# Substitutions in a minibinder designed against a NADAR family protein

The target was a NADAR family protein from *Kribbella*.

Target sequence: MGQFDQSPMFAGELAFLSNFDQTPFLMPLLDAEVASAEHAFNALKTVDEDQQHHVLEAPTPGESKRRGRRVPLRPGWDAGVRVWAMRQVLTAKFAVPALRYQLVRTEGRVLVETNHWHDQYWGSCFCPRHEQTPGMNMLGELLMVIRARHRSTT

Starting binder sequence: MDFEKEFKKLAKRSLKRFKKNHKKYSEEQRKIIREYFEYLLEDFKALGFFNPEFYEIFKEIFE

The two are predicted to dock like this:
């Protein structure tokens, strides 16, 4: 508790922004309804449809992440495909009207996926080692891009 | 293999499956899926990854 006095930003009223949020949504790229953004993202790591199904049937987002670490990666994953994949996952998630409404209501806020597990790419770690080195916050950046898209349609 | 190739392949496969199966979805689901594919077209345009085949399939389904 003491080493991480901050709560992650994507908690409480902002928990719906977390990839671990379990509001199901239709993911056309997977031809499936997914249990969370984490499920969808991890399933997209592999080209193999049986492995995708195995990831998607995980009982929790955490297990979907664990299964996703074991699949062979889609060509180009680390070279750029993962950013595009996350963008597609979030686009599909926030096509759900209730989630879209909640996202638009965050207008004016800088969205940062804060964490304590040293993820400096998707988020920004607040542990003592990283507190002086802001992460890239790619998840938060994509969320704000999608928020801006929906603001123009509201 | 670059991400453009993977991007185009996955998007095209998804749209073709939807074309085959779209009648099983509710009207509200089809509206959400159409909006998703519209955003996907915007991504192709923004990235310079225009795919004539994808665009023609999209028009056939939604026009």
């Amino acid at each position: 508790m003491g080493q991480f006095d901050q709560s992650p930003m994507f908690a409480g009223e902002l928990a719906f922004l977390s990839n671990f949020d379990q509001t199901p949504f239709l993911m056309p790229l997977l031809d499936a309804e997914v249990a969370s953004a984490e499920h969808a993202f991890n399933a997209l790591k592999t080209v193999d449809e049986d492995q995708q199904h195995h990831v998607l049937e995980a009982p929790t987002p955490g297990e979907s992440k664990r299964r996703g670490r074991r699949v062979p990666l889609r060509p180009g994953w680390d070279a750029g495909v993962r950013v595009w994949a996350m963008r597609q996952v979030l686009t599909a998630k926030f096509a759900v009207p209730a989630l879209r409404y909640q996202l638009v209501r965050t207008e004016g806020r800088v969205l940062v996926e804060t964490n304590h597990w040293h993820d400096q790419y998707w988020g920004s770690c607040f542990c003592p080692r990283h507190e002086q080195t802001p992460g890239m916050n790619m998840l938060g950046e994509l969320l704000m891009v999608i928020r801006a898209r929906h603001r123009s349609t509201t | 293999m670059d991400f453009e190739k993977e991007f185009k392949k996955l998007a095209k496969r998804s749209l073709k499956r939807f074309k085959k199966n779209h009648k099983k979805y509710s009207e509200e689901q089809r509206k959400i899926i159409r909006e998703y594919f519209e955003y996907l077209l915007e991504d192709f345009k923004a990235l310079g990854f225009f795919n004539p085949e994808f665009y023609e399939i999209f028009k056939e389904i939604f026009e």

All structures and outcomes described here were computed, not measured experimentally.

## 1. E42Q

In the starting design, the first parent, Glu42 on binder helix 2 only grazed target Arg149. The calculation was essentially indifferent to its replacement by glutamine, and the parent was kept. Gln42 made no persistent contact, suggesting that this peripheral charge mattered little.

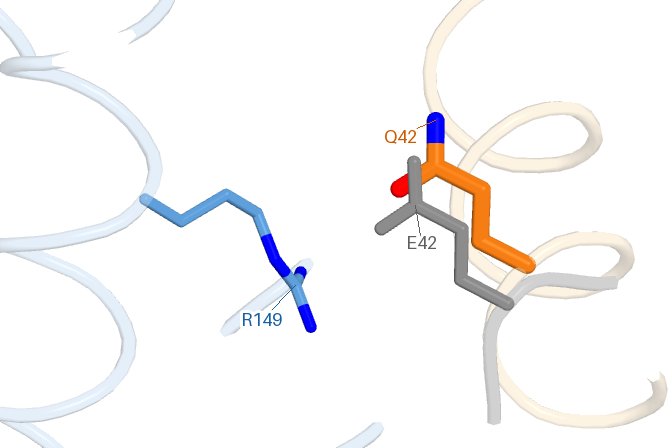
E42Q beside target Arg149, with the old side chain in gray, the new one in orange and target residues in blue. These views use one predicted model apiece and draw its polar contacts as dashes; some don't hold up in repeat predictions, and the text doesn't count them.

## 2. L10I

Leu10, on binder helix 1, rested against target Leu29 and Trp84. Isoleucine was favored by the calculation, and the variant became the parent. Ile10 kept both contacts and reached target Arg74, while binder Phe3 gained target Ala79 and Gly80. Branching nearer the backbone may have fitted this surface better, although binder Glu6 and Asp43 lost some contacts.

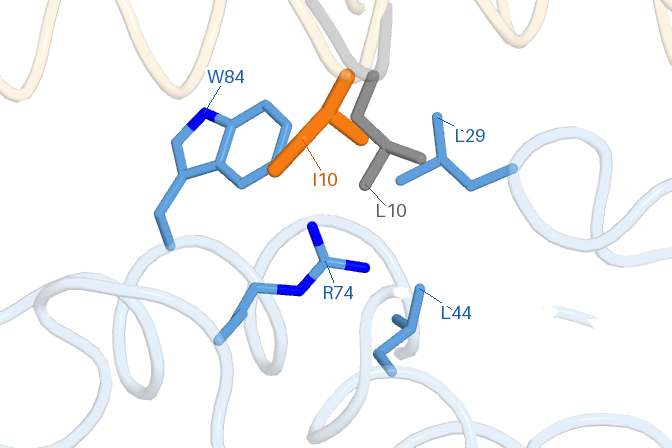
L10I among target Leu29, Leu44, Arg74 and Trp84.

## 3. E6Q/R13A/E35Q/Y39S

Binder Glu6 and Glu35 formed salt bridges with target Arg74 and Arg100, respectively. Binder Arg13 brushed target Val47, and Tyr39 lay against target Thr91, Arg149 and His150. The calculation strongly disfavored the combination. The binder shifted, Ala13 had no lasting contact, and the other new residues touched the target only lightly. Losing the salt bridges and the aromatic ring probably contributed, in unknown proportions.

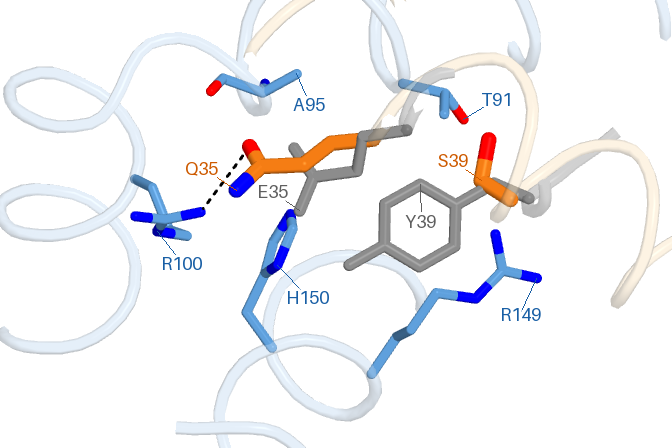
Y39S and E35Q with target Thr91, Ala95, Arg100, Arg149 and His150.

## 4. Y39F

This substitution removed only the hydroxyl of binder Tyr39, which met target Thr91, Arg149 and His150. It was disfavored, leaving the parent unchanged. Phe39 touched the same residues, so the contacts did not explain the result.

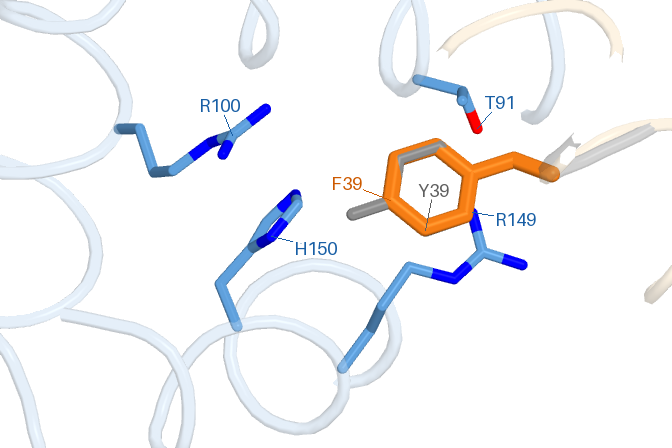
Y39F near target Thr91, Arg100, Arg149 and His150.

## 5. F7W/Y25R/E35D/D43P

Binder Phe7 contacted target Val81 and Trp84, while Tyr25, in the loop between the helices, touched target Leu26 and hydrogen-bonded to Asp31. Binder Glu35 paired with target Arg100, and Asp43 with target Arg87 and Arg149. The set was strongly disfavored by the calculation, which could not place the binder reliably. Proline may have disrupted helix 2, though its effect was not isolated.

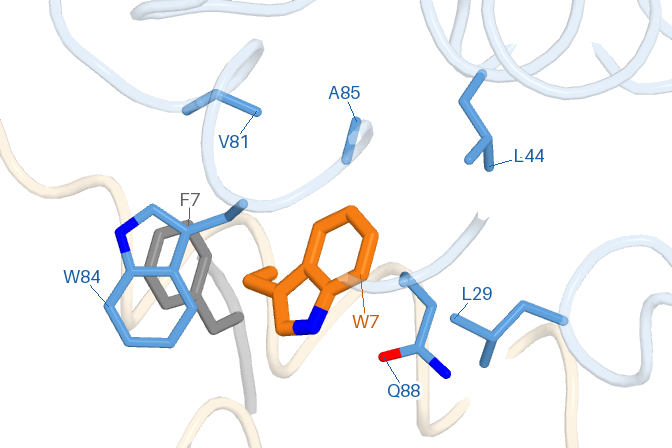
F7W with surrounding target residues, including Val81, Trp84 and Gln88.

## 6. F7I

Binder Phe7, whose ring lay on target Val81 and Trp84, was changed to isoleucine. The calculation favored this substitution, and it was carried forward. Ile7 retained only the Trp84 contact, but binder Phe3 now reached that tryptophan too, and Glu6 regained its packing against target Arg74 and Pro75. The smaller side chain may have let its neighbors on helix 1 settle closer to the target.

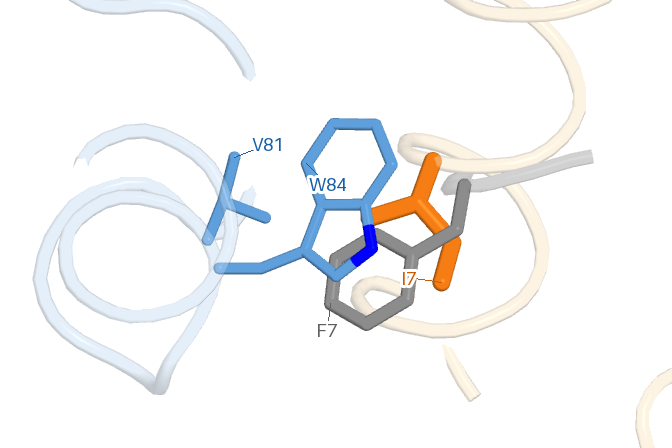
F7I beside target Val81 and Trp84.

## 7. I10V/Y25Q/I32P/F37Y

Binder Ile10 touched target Leu29, Arg74 and Trp84. Binder Tyr25 and Ile32 shared target Leu26, with Tyr25 also hydrogen-bonding to target Asp31, and Phe37 met target Pro28. Together the substitutions were strongly disfavored, and no dependable binding arrangement emerged. A proline within helix 2 was again a plausible cause, as was the loss of hydrophobic surface.

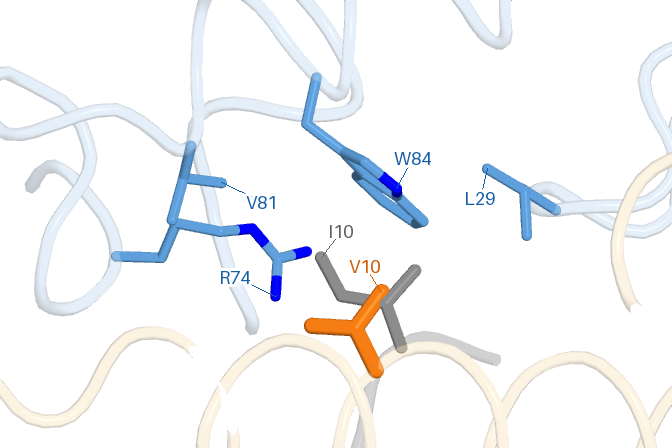
I10V, with the variant overlaid on the parent's pose, near target Leu29, Arg74, Val81 and Trp84.

## 8. F3W/S14L/Y36L/F37L

On binder helix 1, Phe3 contacted target Gly80, Val81 and Trp84, and Ser14 touched target Leu29. On helix 2, Tyr36 met target Pro28, Leu29 and Thr91 and hydrogen-bonded to Gln88, while Phe37 leaned on target Pro28. The calculation strongly disfavored this variant. Trp3 left target Val81 and Trp84, Leu36 lost target Leu29 and Gln88, and Leu37 made no sustained contact. The leucines perhaps lacked the reach of the rings, but the helix 1 changes could also have been responsible.

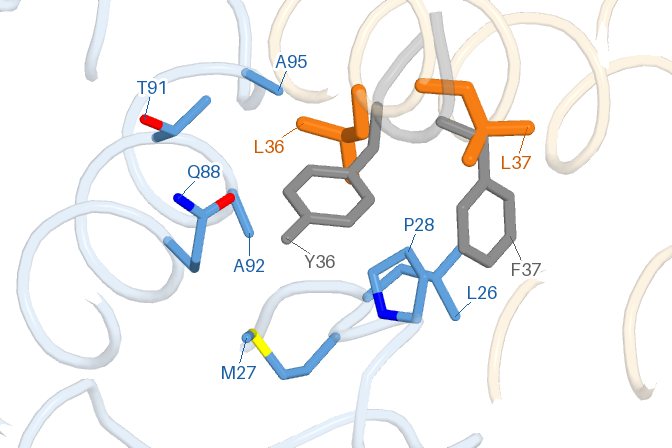
Y36L and F37L facing target residues including Pro28, Gln88, Thr91 and Ala92.

## 9. E6V/R17K/Y36F/Y39F

Binder Glu6 paired with target Arg74 and touched Pro75 and Val81. Binder Arg17 paired with target Glu49, touched Asp31 and hydrogen-bonded to the Leu30 backbone. Binder Tyr36 engaged target Pro28, Leu29, Gln88 and Thr91, and Tyr39 met target Thr91 and Arg149. This combination was favored by the calculation and became the parent.

Phe36 gave up the hydrogen bond but nestled among target Met27, Pro28, Leu29, Gln88, Thr91 and Ala92, and binder Leu40 gained target Trp84 and Gln88. Val6 kept target Pro75 and Val81, Lys17 preserved the salt bridge, and Phe39 added target His150. Broader nonpolar packing probably outweighed the lost polar interactions. No single substitution could be credited, and Y39F alone had been disfavored in an earlier parent.

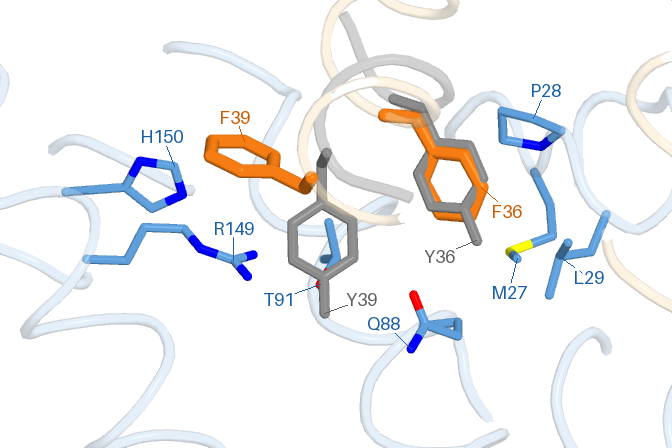
Y36F and Y39F with target Met27, Pro28, Leu29, Gln88, Thr91, Arg149 and His150.

## 10. R13K/K24G/F37N/F39V

Binder Arg13 skimmed target Val47 and Glu49, and Lys24 formed a salt bridge and a backbone hydrogen bond with target Asp31. Binder Phe37 met target Pro28, and Phe39 covered target Thr91, Arg149 and His150. The variant was strongly disfavored, and its position on the target was uncertain. Removing both rings may have eroded the packing, while glycine could have loosened the end of helix 1.

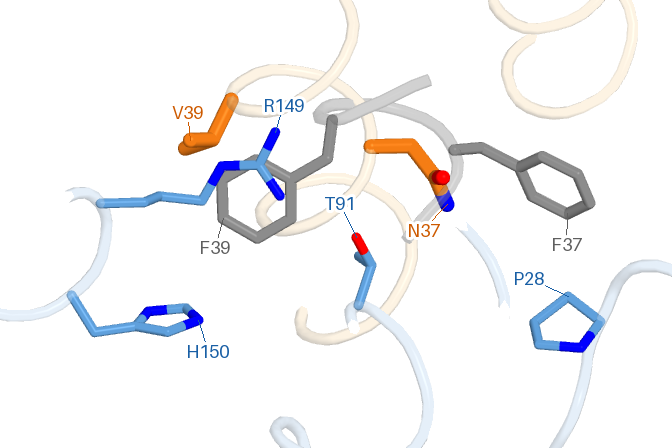
F39V and F37N, with the variant overlaid on the parent's pose, near target Pro28, Thr91, Arg149 and His150.

## 11. Y25T/I33A/F36Y/F39Q

Binder Tyr25 contacted target Leu26 and Asp31, and Ile33 touched target Leu26 and Pro28. Binder Phe36 sat between the target's Pro28 loop and Thr91 helix, with Phe39 against target Thr91, Arg149 and His150. The calculation strongly disfavored the set and gave no reliable complex. Because earlier parents had accommodated Tyr36, the loss of bulk at the other positions seemed the likelier cause.

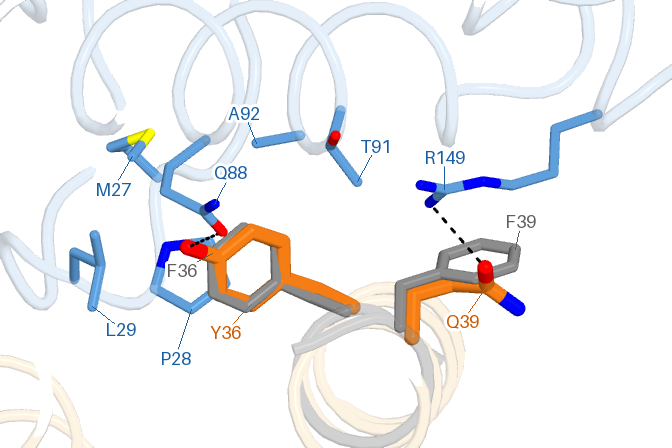
F36Y and F39Q with target residues including Pro28, Gln88, Thr91 and Arg149.

## 12. I7M

Methionine replaced binder Ile7, which abutted target Trp84. The change was disfavored by the calculation. Met7 still touched that tryptophan, and binder Phe44 now did so, but binder Phe3 and Leu40 lost it. Like the original phenylalanine, the longer methionine may have left Phe3 less room than isoleucine did.

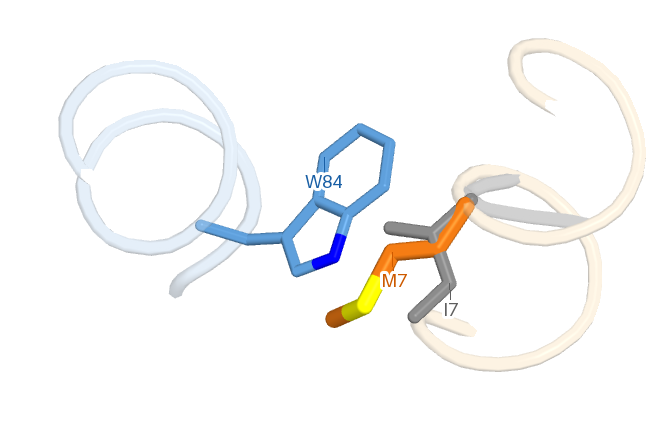
I7M beside target Trp84.

## 13. M1F/F3Y/I33S/F36H

Binder Met1 touched target Pro75, and Phe3 lay on target Gly80, Val81 and Trp84. Binder Ile33 met target Leu26 and Pro28, while Phe36 filled the space between target Pro28 and Thr91. These substitutions were strongly disfavored. The binder adopted a different pose, with Phe1 and Tyr3 near target Met144, His36 on target Val83, and Ser33 disengaged. More polar side chains probably suited the original hydrophobic site poorly.

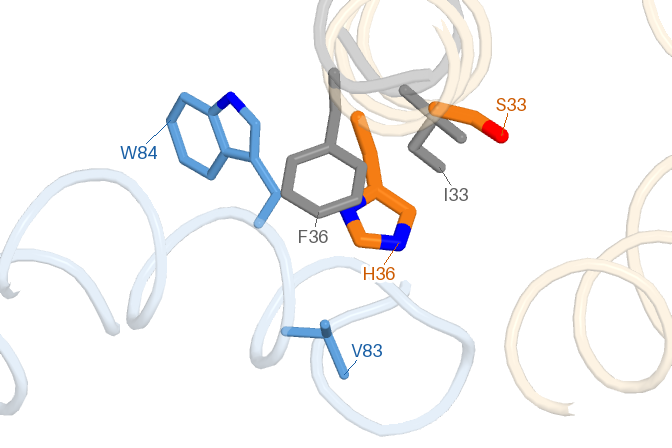
F36H and I33S, with the parent overlaid on the new pose, near target Val83 and Trp84.

## 14. S14F

Ser14, a small residue on binder helix 1, lay against target Leu29. The calculation strongly disfavored phenylalanine here. Phe14 kept that contact, but binder Lys24 lost its hydrogen bond to the target Asp31 backbone, Ile32 lost target Leu26, and Leu40 lost target Gln88. These scattered losses suggested that the ring kept the binder from seating closely.

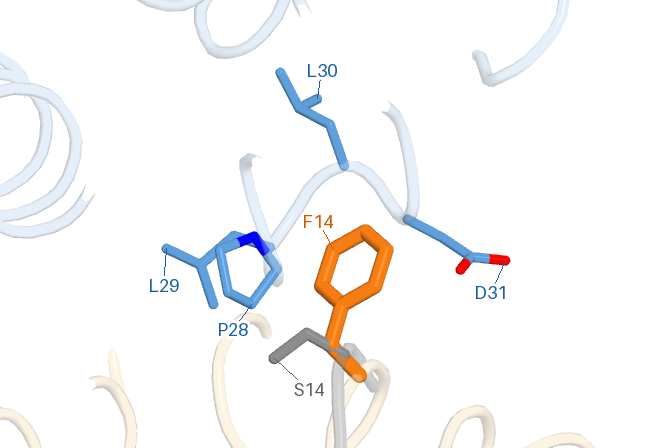
S14F beside target Pro28, Leu29, Leu30 and Asp31.

## 15. V6M/E35Q/F36V/F39E

Binder Val6 touched target Pro75 and Val81, and Glu35 paired with target Arg100. Binder Phe36 and Phe39 together spanned the target from Pro28 across Thr91 to His150. The combination was strongly disfavored by the calculation, and no pose could be trusted. Loss of both rings and the salt bridge was a likely reason, and placing an acid near target Arg149 evidently did not compensate.

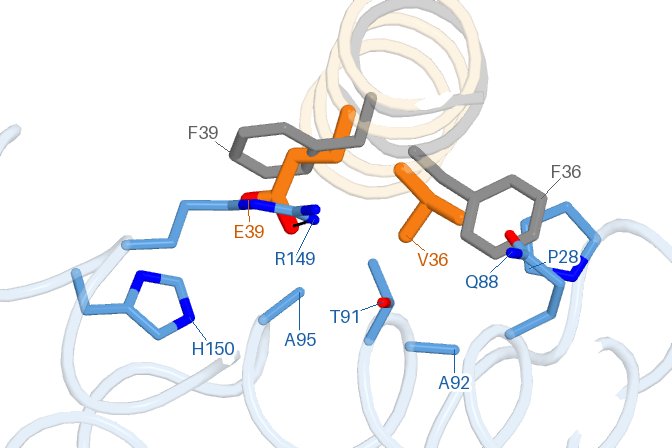
F36V and F39E with target residues including Pro28, Thr91, Arg149 and His150.

## 16. I33A

Binder Ile33, on helix 2, covered target Leu26 and Pro28. Shortening it to alanine was disfavored. Ala33 made only glancing contact with both, and binder Gln29 and Ile32 also lost target Leu26. The larger side chain therefore appeared to support the surrounding packing as well as its own.

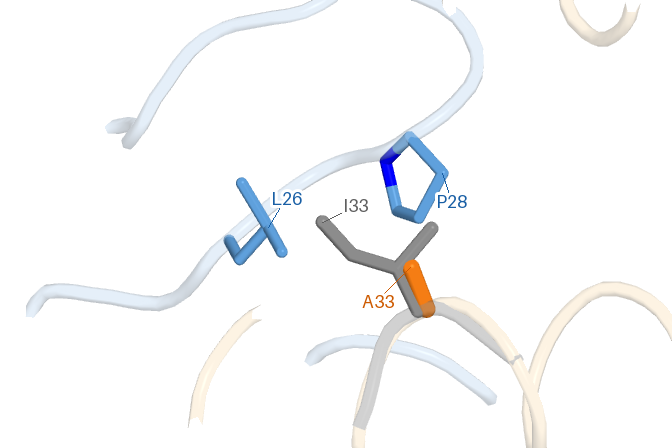
I33A next to target Leu26 and Pro28.

## 17. F3R

Binder Phe3, near the start of helix 1, rested on target Gly80, Val81 and Trp84. Arginine was strongly disfavored by the calculation. Arg3 found no stable partner, the binder shifted, and its Lys17, Asn21 and Lys24 lost interactions with target Asp31. The ring probably anchored the helix on a nonpolar patch ill suited to a charged group.

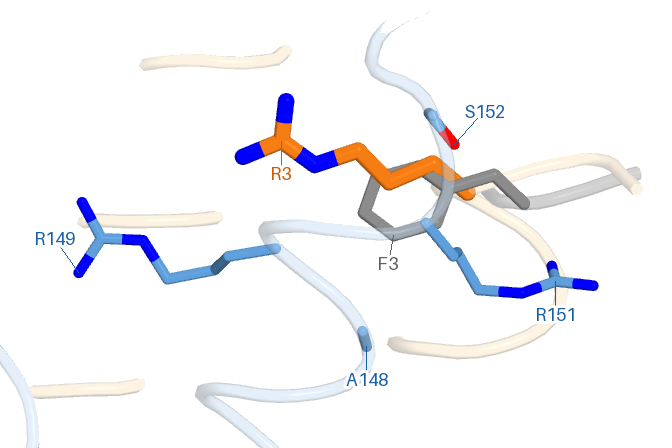
F3R, with the parent overlaid on the new pose, near target Ala148, Arg149, Arg151 and Ser152.

## 18. Q29M/I33L/E35K/F37W

Binder Gln29 and Ile33 touched target Leu26, binder Ile33 and Phe37 met target Pro28, and Glu35 paired with target Arg100. The calculation strongly disfavored the variant. Met29 and Trp37 retained their predecessors' contacts, but Leu33 lost target Pro28 and Lys35 had no lasting partner. Charge reversal beside an arginine plausibly contributed, although it was not tested alone.

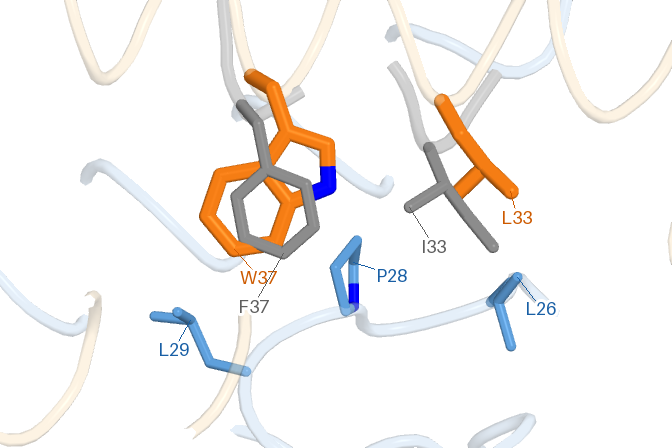
I33L and F37W with target Leu26, Pro28 and Leu29.

## The resulting design and the preferences of the target

The best design was the variant from trial 9, which carried E6V/F7I/L10I/R17K/Y36F/Y39F. The calculation strongly favored it over the starting design, and its interface was predicted with confidence.

Final binder sequence: MDFEKVIKKIAKRSLKKFKKNHKKYSEEQRKIIREFFEFLLEDFKALGFFNPEFYEIFKEIFE

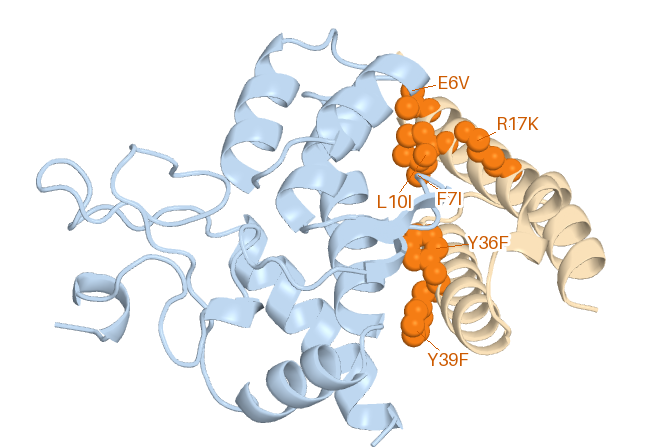
The final complex, with the target in pale blue, the binder in pale orange and side chains that differ from the start as orange spheres.

The predictions favored a closely fitted hydrophobic interface shared by both binder helices. On helix 1, this meant phenylalanine at position 3 and isoleucines at 7 and 10 around target Trp84, with a small residue at 14 against target Leu29. On helix 2, it meant a substantial aliphatic residue at 33 over target Leu26 and Pro28, and aromatic rings at 36, 37 and 39 along the surface from target Pro28 to His150. The case for these rings rested on combined substitutions, and at 39 tyrosine was preferred to phenylalanine in the only direct comparison.

Around this core, the favored design matched the target's charges, with binder Lys17 and Lys24 facing target Glu49 and Asp31, binder Glu35 facing target Arg100, and binder Asp43 facing target Arg87 and Arg149. None of these pairs was tested in isolation. The predictions argued most directly against arginine at binder position 3, longer or bulkier side chains at 7, a large ring at 14 and truncation at 33. Less directly, they disfavored proline in helix 2, charge reversal at 35, and small or polar replacements for the aromatic residues of that helix.